# Side-chain recognition between a minibinder and HypA

The binder covered a surface with two distinct parts on the hydrogenase maturation factor HypA from Desulfosudis oleivorans. One was the edge of the C-terminal strand, and the other a largely hydrophobic helical face beside the N-terminus. Every structure and binding effect described here, however plausible, was computed rather than measured.

Target sequence: MHEMGIAMQIVEIAGGAIPSGIENPSVAKVNIRVGKLTAVVPTSLTFCFNIATQDTPLAGAELVIEEVPVVARCKQCGHEWIITGPDFSCETCRAGEVDILSGRELDIVSIELKE

Starting sequence of the 94-residue minibinder: QRDARLVAEYDGYLLYEFTEPIPLEGESPGGPLNERKLRDAAILAYEVYRANPGLSPEDALNLFKRFFRENMPRVPDSWVDWDRVRELYYELVQ

Co-folded model of the target and the binder:
């Protein structure tokens, strides 16, 4: 399952981003984006993260997940809409050719340290 | 190489933002976990053991298995070679 590997990457990257001049750093939050097309289960990712942060400077940090909707644009008429189910047909013209503008995000945006 | 910069201070917190979001590599398994994934599971089980000093190594492993099954619903138990996870886990416990 990819949530285990993703969580370990988050810990590595976020840990590496802690400024070197801070003594006994305390990371409060790690902010990430997860697109709905990734099939990442947020509760599973959080479970793996909470375990993976043990014995690291990130112990006790909250993983904050922004879920990014699937936004589509019709290639035929240019209409943009949020896809919420299995039907990818354009809401306006019913054409089936679309561009996917978002929903594949899987990245770390920021960390928050407590002073 | 991956730079985060201080962009805000508020209520006792310091916000460090990456210049560009750093992508994470996610692979969705379509079947049994490979050796790398089994090693990842063993490492997580070991962290459960380290976080629970009152548990025996075996009890901690069983606790991890229960948490895994409850929190990883898309991974059937048959996809996890738990005997191999156990071997890797006990190598870490030593």
């Amino acid at each position: 399952m990819h949530e285990m590997g993703i969580a370990m990457q988050i810990v590595e990257i976020a840990g590496g981003a802690i400024p070197s001049g801070i003594e006994n750093p305390s990371v409060a939050k790690v902010n990430i984006r997860v697109g709905k097309l990734t099939a990442v289960v947020p509760t599973s990712l959080t479970f793996c993260f909470n375990i993976a942060t043990q014995d690291t400077p990130l112990a006790g940090a909250e993983l904050v997940i922004e879920e990014v909707p699937v936004v589509a644009r019709c290639k035929q008429c240019g209409h943009e809409w949020i896809i919420t189910g299995p039907d990818f047909s354009c809401e306006t013209c019913r054409a089936g050719e679309v561009d996917i503008l978002s929903g594949r995000e899987l990245d770390i945006v920021s960390i928050e340290l407590k002073e | 190489q991956r730079d985060a910069r201080l962009v805000a201070e508020y209520d006792g917190y310091l916000l460090y933002e990456f210049t560009e979001p750093i992508p994470l590599e996610g692979e969705s398994p379509g079947g049994p976990l490979n050796e790398r994934k089994l090693r990842d599971a063993a490492i997580l089980a070991y962290e459960v053991y380290r976080a629970n000093p009152g548990l025996s190594p075996e009890d901690a492993l069983n606790l991890f298995k229960r948490f895994f099954r409850e929190n990883m619903p898309r991974v059937p138990d048959s996809w996890v070679d738990w005997d191999r996870v156990r071997e890797l886990y006990y190598e870490l416990v030593q």

The binder's second strand and its flanking loops paired through backbone hydrogen bonds with the target between L106 and E115. Its first helix lay across target M4, M8, C48 and I51, while its second helix and the following loop reached target S44, F47 and M1. Each trial edited the best design so far, called the parent sequence, and was judged against it.

1. E25->S, in the loop after the binder's second strand, was predicted to be neutral. Glutamate and serine both hydrogen-bonded to target Q9 through their backbone, which probably explains why a shorter, uncharged side chain served equally well. The parent sequence kept E25.

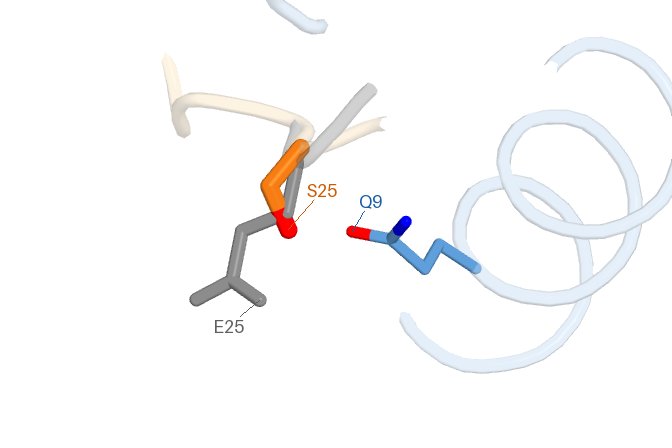
E25->S beside target Q9, with the old side chain in gray, the new one in orange and the target's residues in blue. These views use one predicted model apiece and draw its polar contacts as dashes; the discussion ignores those that don't recur across predictions.

2. F64->G, in the second helix, gave a far poorer predicted binder and was rejected. The phenylalanine had rested against target I51. The glycine variant could not be placed reliably on the target, so its contacts are unknown. Removing the ring plausibly left a hydrophobic gap, and the flexibility of glycine may also have weakened the helix.

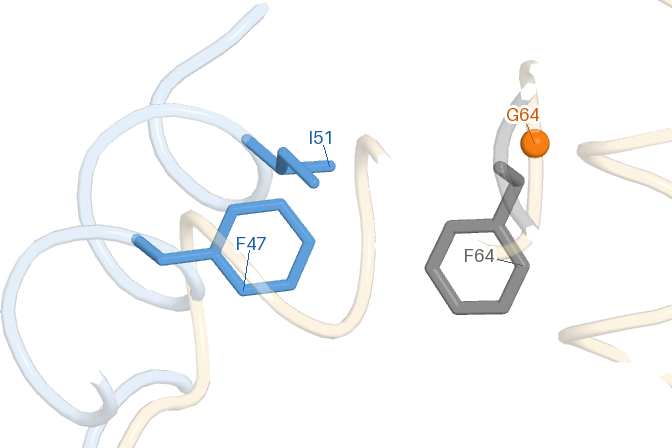
F64->G overlaid on the parent's pose, with target F47 and I51.

3. With E47->K, in the first helix, the modelled interface improved greatly. The glutamate had touched target I51 and Q54 while holding its negative charge close to target D55. Lysine lay against target I51 and A52 and hydrogen-bonded to the backbone of A52 and Q54. Relief of the repulsion and the pairing of an amino group with backbone carbonyls at the end of a target helix probably both contributed. This variant became the parent sequence.

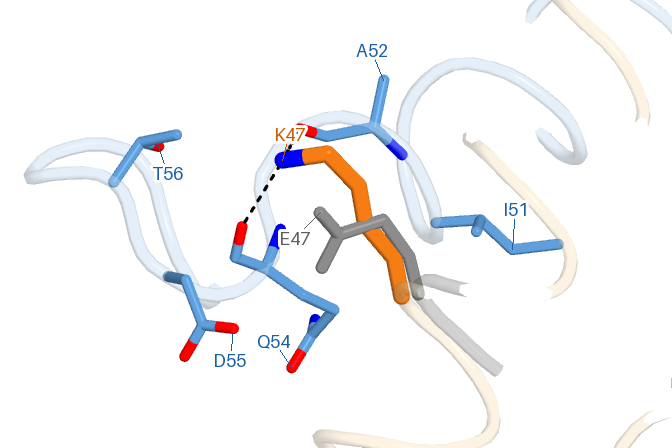
E47->K with target I51, A52, Q54, D55 and T56.

4. R74->W, in the loop after the second helix, was about level with the parent by the score and was not kept. Tryptophan preserved the contact with target V41 but gave up arginine's hydrogen bond to the backbone of target A39. Nearby, binder M72 lost touch with target C48. These losses appeared tolerable.

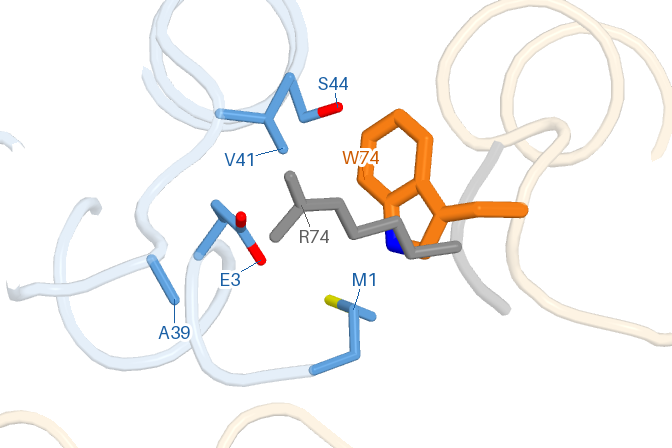
R74->W with target M1, E3, A39, V41 and S44.

5. Y16->I, in the second strand, left the design about as likely to bind, by the model. Isoleucine retained tyrosine's contacts with target P19 and L113 and its backbone pairing with target I111. It also packed against I111, and binder F18 gained contact with target I13. The added contacts brought no clear advantage, and Y16 stayed.

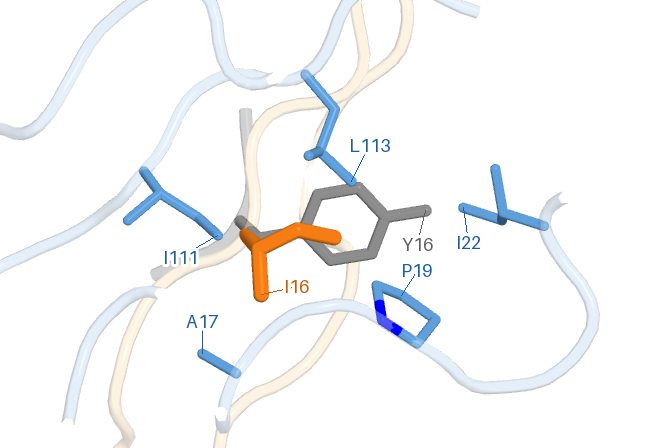
Y16->I among target A17, P19, I22, I111 and L113.

6. R74->K made a comparable predicted binder and was set aside. Lysine conserved the positive charge in this binder loop and still touched target V41, but lacked the hydrogen bond to target A39. Since two very different replacements had now dispensed with that bond, it seemed to contribute little.

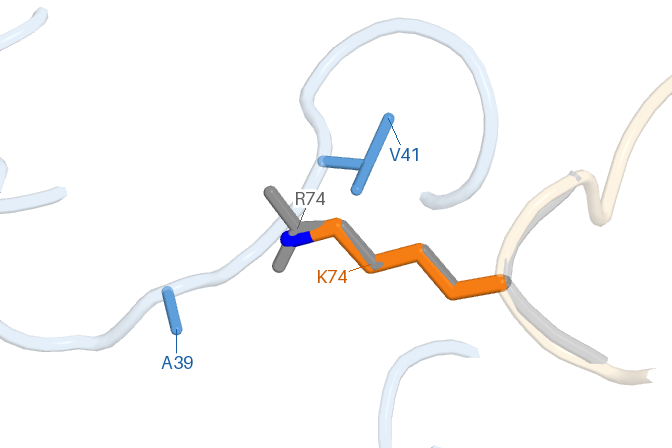
R74->K near target A39 and V41.

7. After A51->G, in the binder's first helix, the modelled interface neither improved nor deteriorated appreciably. Alanine had only grazed target Q54, and glycine did the same, suggesting that the methyl group buried little surface at this rim of the site. The alanine was retained.

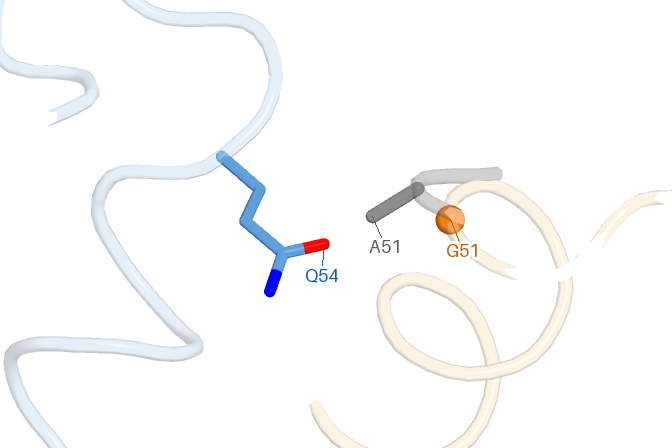
A51->G beside target Q54.

8. P29->Y, in the loop leading to the first helix, was predicted to have little effect. Proline made glancing contact with target M1 and H2, and tyrosine merely brushed M1. The larger ring apparently found no pocket at the target's N-terminus, and the edit was dropped.

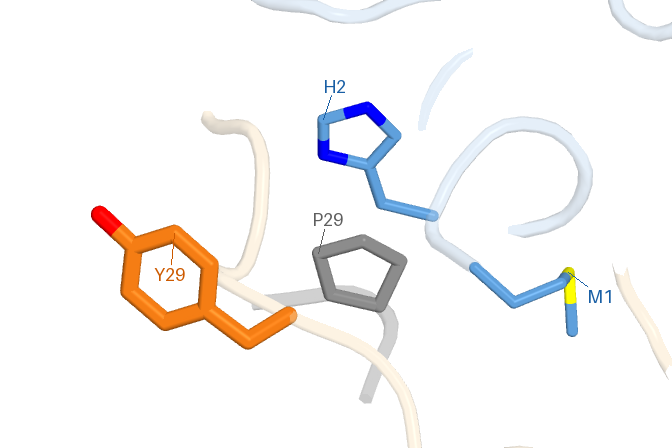
P29->Y near target M1 and H2.

9. L44->Y, in the first helix, was neither superior nor inferior by the score. Leucine sat among target M4, C48, I51 and A52. Tyrosine kept these neighbours, reached target M8 and hydrogen-bonded to the backbone of M4, which binder F68 now also touched. The cost of burying a hydroxyl may have offset the gains, although the contacts alone do not settle this. L44 remained.

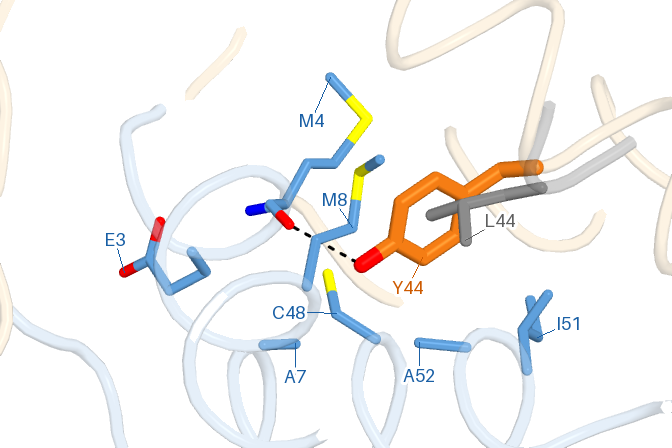
L44->Y among target M4, M8, C48, I51 and A52.

10. V75->L, in the loop after the second helix, yielded a similar predicted binder and was not adopted. Valine had leaned on target M1, whereas leucine found no lasting partner on the target. Binder M72 also lost contact with target M1 and F47. The contacts do not explain why these losses cost so little.

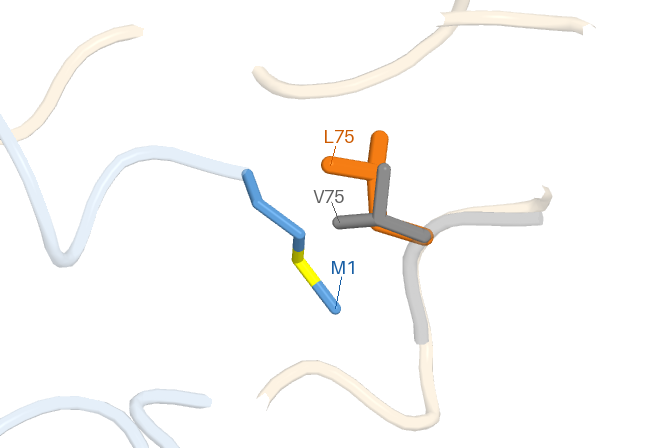
V75->L near target M1.

11. L24->M, in the loop after the second strand, was predicted to be neutral. Like leucine, methionine nestled among target Q9, I10, L106, D107 and I108 and paired with the backbone of L106. It also reached target I6. Elsewhere, binder F68 gained contact with target M4, and binder M72 lost contact with target M1. The groove seemed to accept either aliphatic side chain, and the parent kept leucine.

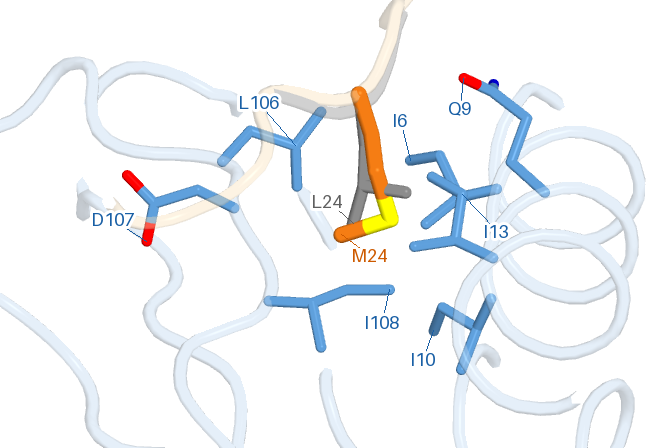
L24->M among target I6, Q9, I10, I13, L106, D107 and I108.

12. With M72->H, just beyond the second helix, the modelled interface deteriorated sharply, and the edit was rejected. Methionine had touched target M1, E3, S44, F47 and C48. Histidine no longer reached E3 or C48, and binder R74 lost its hold on target A39 and V41. Other trials had tolerated losing the C48 contact or the A39 bond, so neither loss alone is a likely cause. More probably, a rigid, polar ring fitted poorly into a largely nonpolar recess that suited flexible methionine.

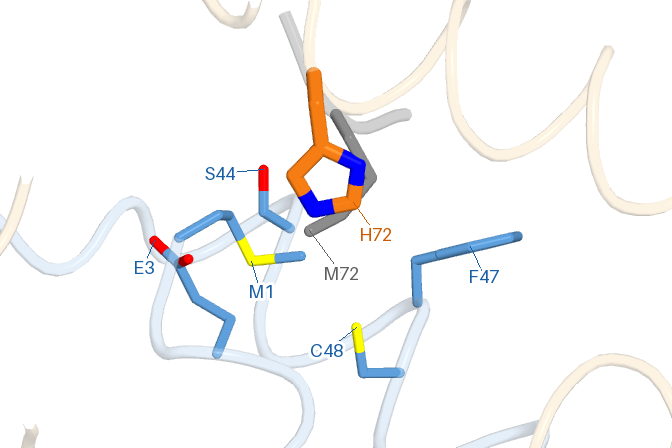
M72->H among target M1, E3, S44, F47 and C48.

13. L15->F, in the second strand, made binding about equally likely, by the model. Leucine lay against target E112, and phenylalanine extended to target S110 as well, while binder E17 lost its contact with S110. One binder residue appeared simply to take over from its neighbour. The parent sequence was unchanged.

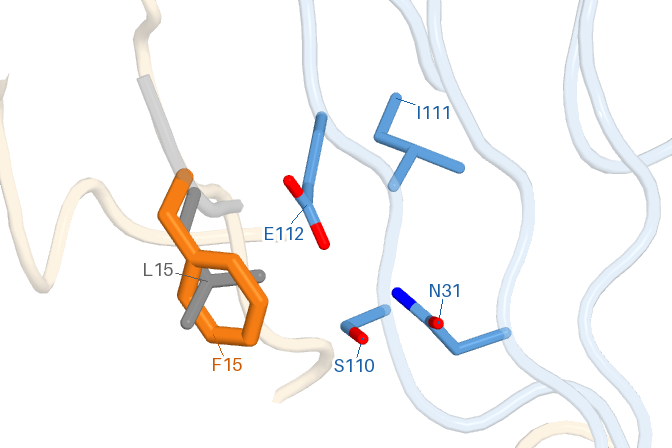
L15->F with target N31, S110, I111 and E112.

14. F67->Q, in the second helix, produced a better predicted binder, which became the parent sequence. Both side chains lay against target F47, so the contacts offer no direct explanation. One possibility is that the position is partly exposed, allowing glutamine to rest its methylene groups on the target's ring while presenting its amide to water.

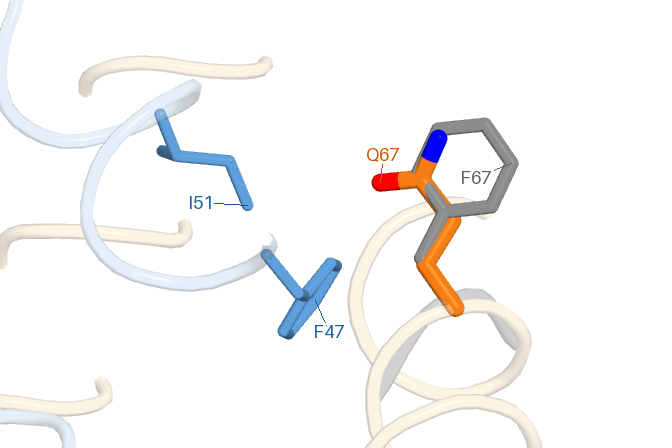
F67->Q beside target F47 and I51.

15. Q67->E was roughly equal to the new parent by the score. Glutamate maintained the contact with target F47, with much the same shape as glutamine but a negative charge. The result fitted the idea of a partly solvated position that accepts a polar side chain of this length, whether neutral or acidic. Q67 was carried forward.

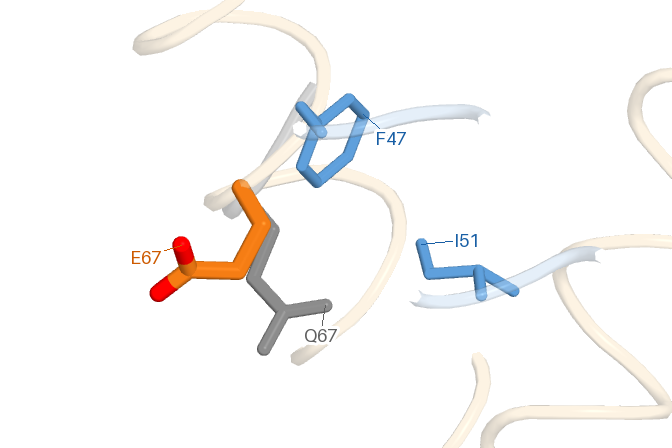
Q67->E beside target F47 and I51.

16. L33->F, in the loop before the first helix, was predicted to be neither beneficial nor deleterious and was not kept. Leucine had rested on target M1, whereas phenylalanine only skimmed target M4. Backbone hydrogen bonds from binder E27 to target H2 and from binder P29 to target M1 disappeared, while binder S28 came against H2. The loop seemed able to rearrange at little cost.

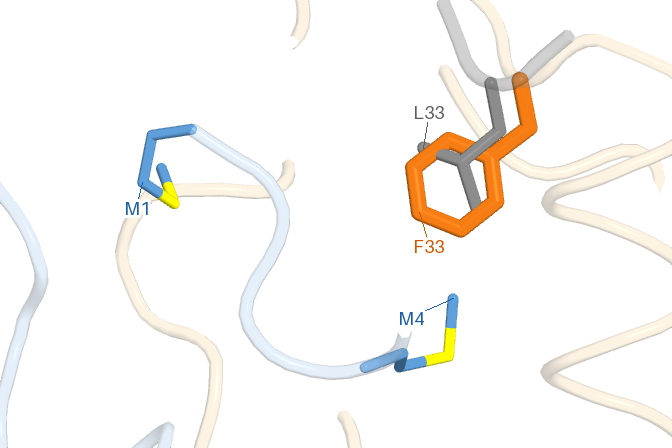
L33->F near target M1 and M4.

17. L44->Y, now made in the parent carrying Q67, again gave a comparable predicted binder. Tyrosine once more kept leucine's partners, added target M8 and hydrogen-bonded to the backbone of target M4. This time binder P29 lost its backbone bond to target M1. The site appeared to have room for the ring in both backgrounds without rewarding it, and leucine stayed.

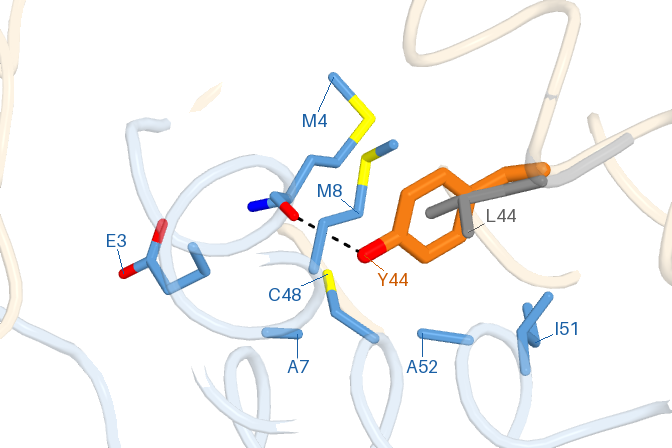
L44->Y with target M4, M8, C48, I51 and A52.

18. Y16->L left the predicted binding essentially unchanged and was set aside. Leucine behaved much as isoleucine had, preserving the contacts with target P19 and L113 and adding packing against target I111 to the existing backbone pairing. This strand position seemed content with either an aromatic or a branched aliphatic side chain.

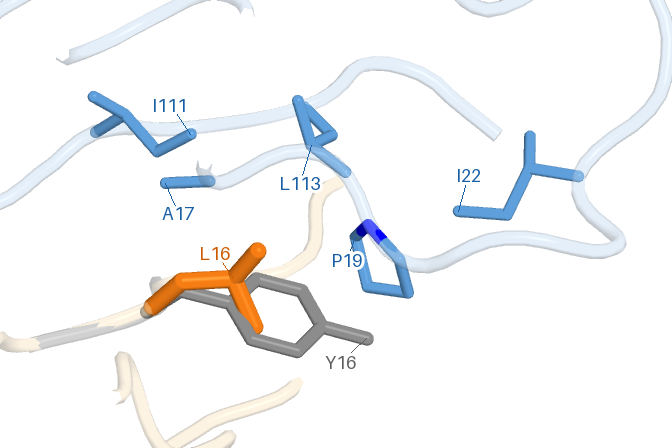
Y16->L among target A17, P19, I22, I111 and L113.

19. E27->Y, in the loop between the second strand and the first helix, was predicted to be neutral and was not adopted. Glutamate had hydrogen-bonded through its backbone to target H2, but tyrosine made no persistent contact. Binder G26 formed a backbone bond to H2 instead and binder S28 settled against it, while binder P29 lost its bond to target M1. Neighbouring residues apparently compensated again.

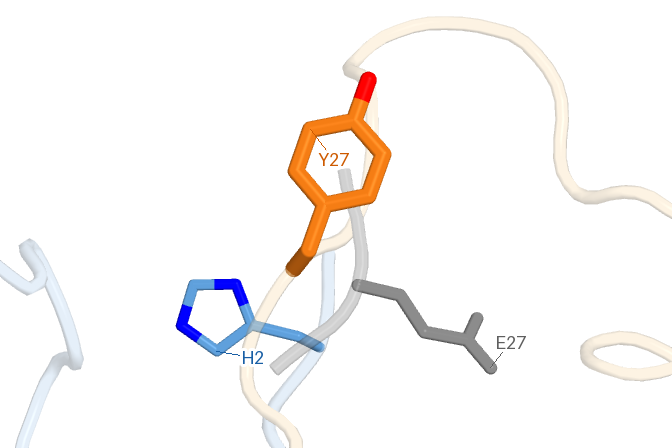
E27->Y near target H2.

The best design overall came from trial 14 and carried E47->K and F67->Q. It was a far better predicted binder than the starting design, and its interface was modelled with confidence.

Final sequence: QRDARLVAEYDGYLLYEFTEPIPLEGESPGGPLNERKLRDAAILAYKVYRANPGLSPEDALNLFKRQFRENMPRVPDSWVDWDRVRELYYELVQ

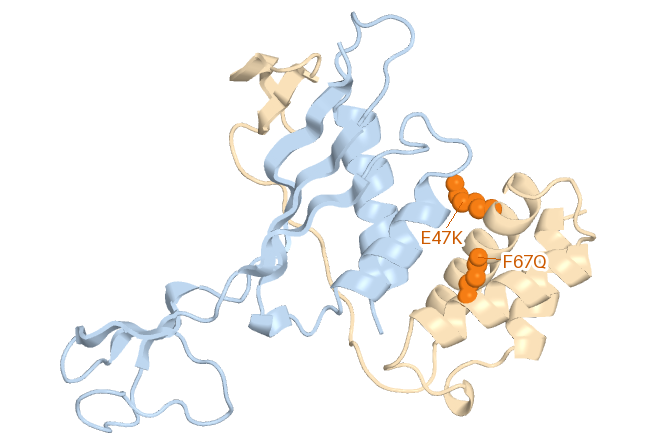
The whole final complex, with the target in pale blue, the binder in pale orange and the side chains changed by E47->K and F67->Q as orange spheres.

Against this target, the predictions favor a binder that pairs with the edge strand and covers the helical face with nonpolar side chains. Binder G12, L14, Y16, F18, I22 and L24 supplied the backbone pairing, and positions 16 and 24 accepted other sizeable hydrophobic residues. On the helical face, the model favors phenylalanine at binder position 64 against target I51, flexible methionine at 72 among target M1, S44, F47 and C48, and leucine or tyrosine at 44. Toward the rim it prefers polar residues: lysine at binder position 47, where it can bond to the target backbone near D55, and glutamine or glutamate over phenylalanine at 67.

The predictions argue against an acidic residue at binder position 47, glycine at 64 and histidine at 72. They offer little reward for extra bulk at 15 or 44, or for aromatic rings in the loop beside the target's N-terminus, where contacts shifted readily without changing the expected binding.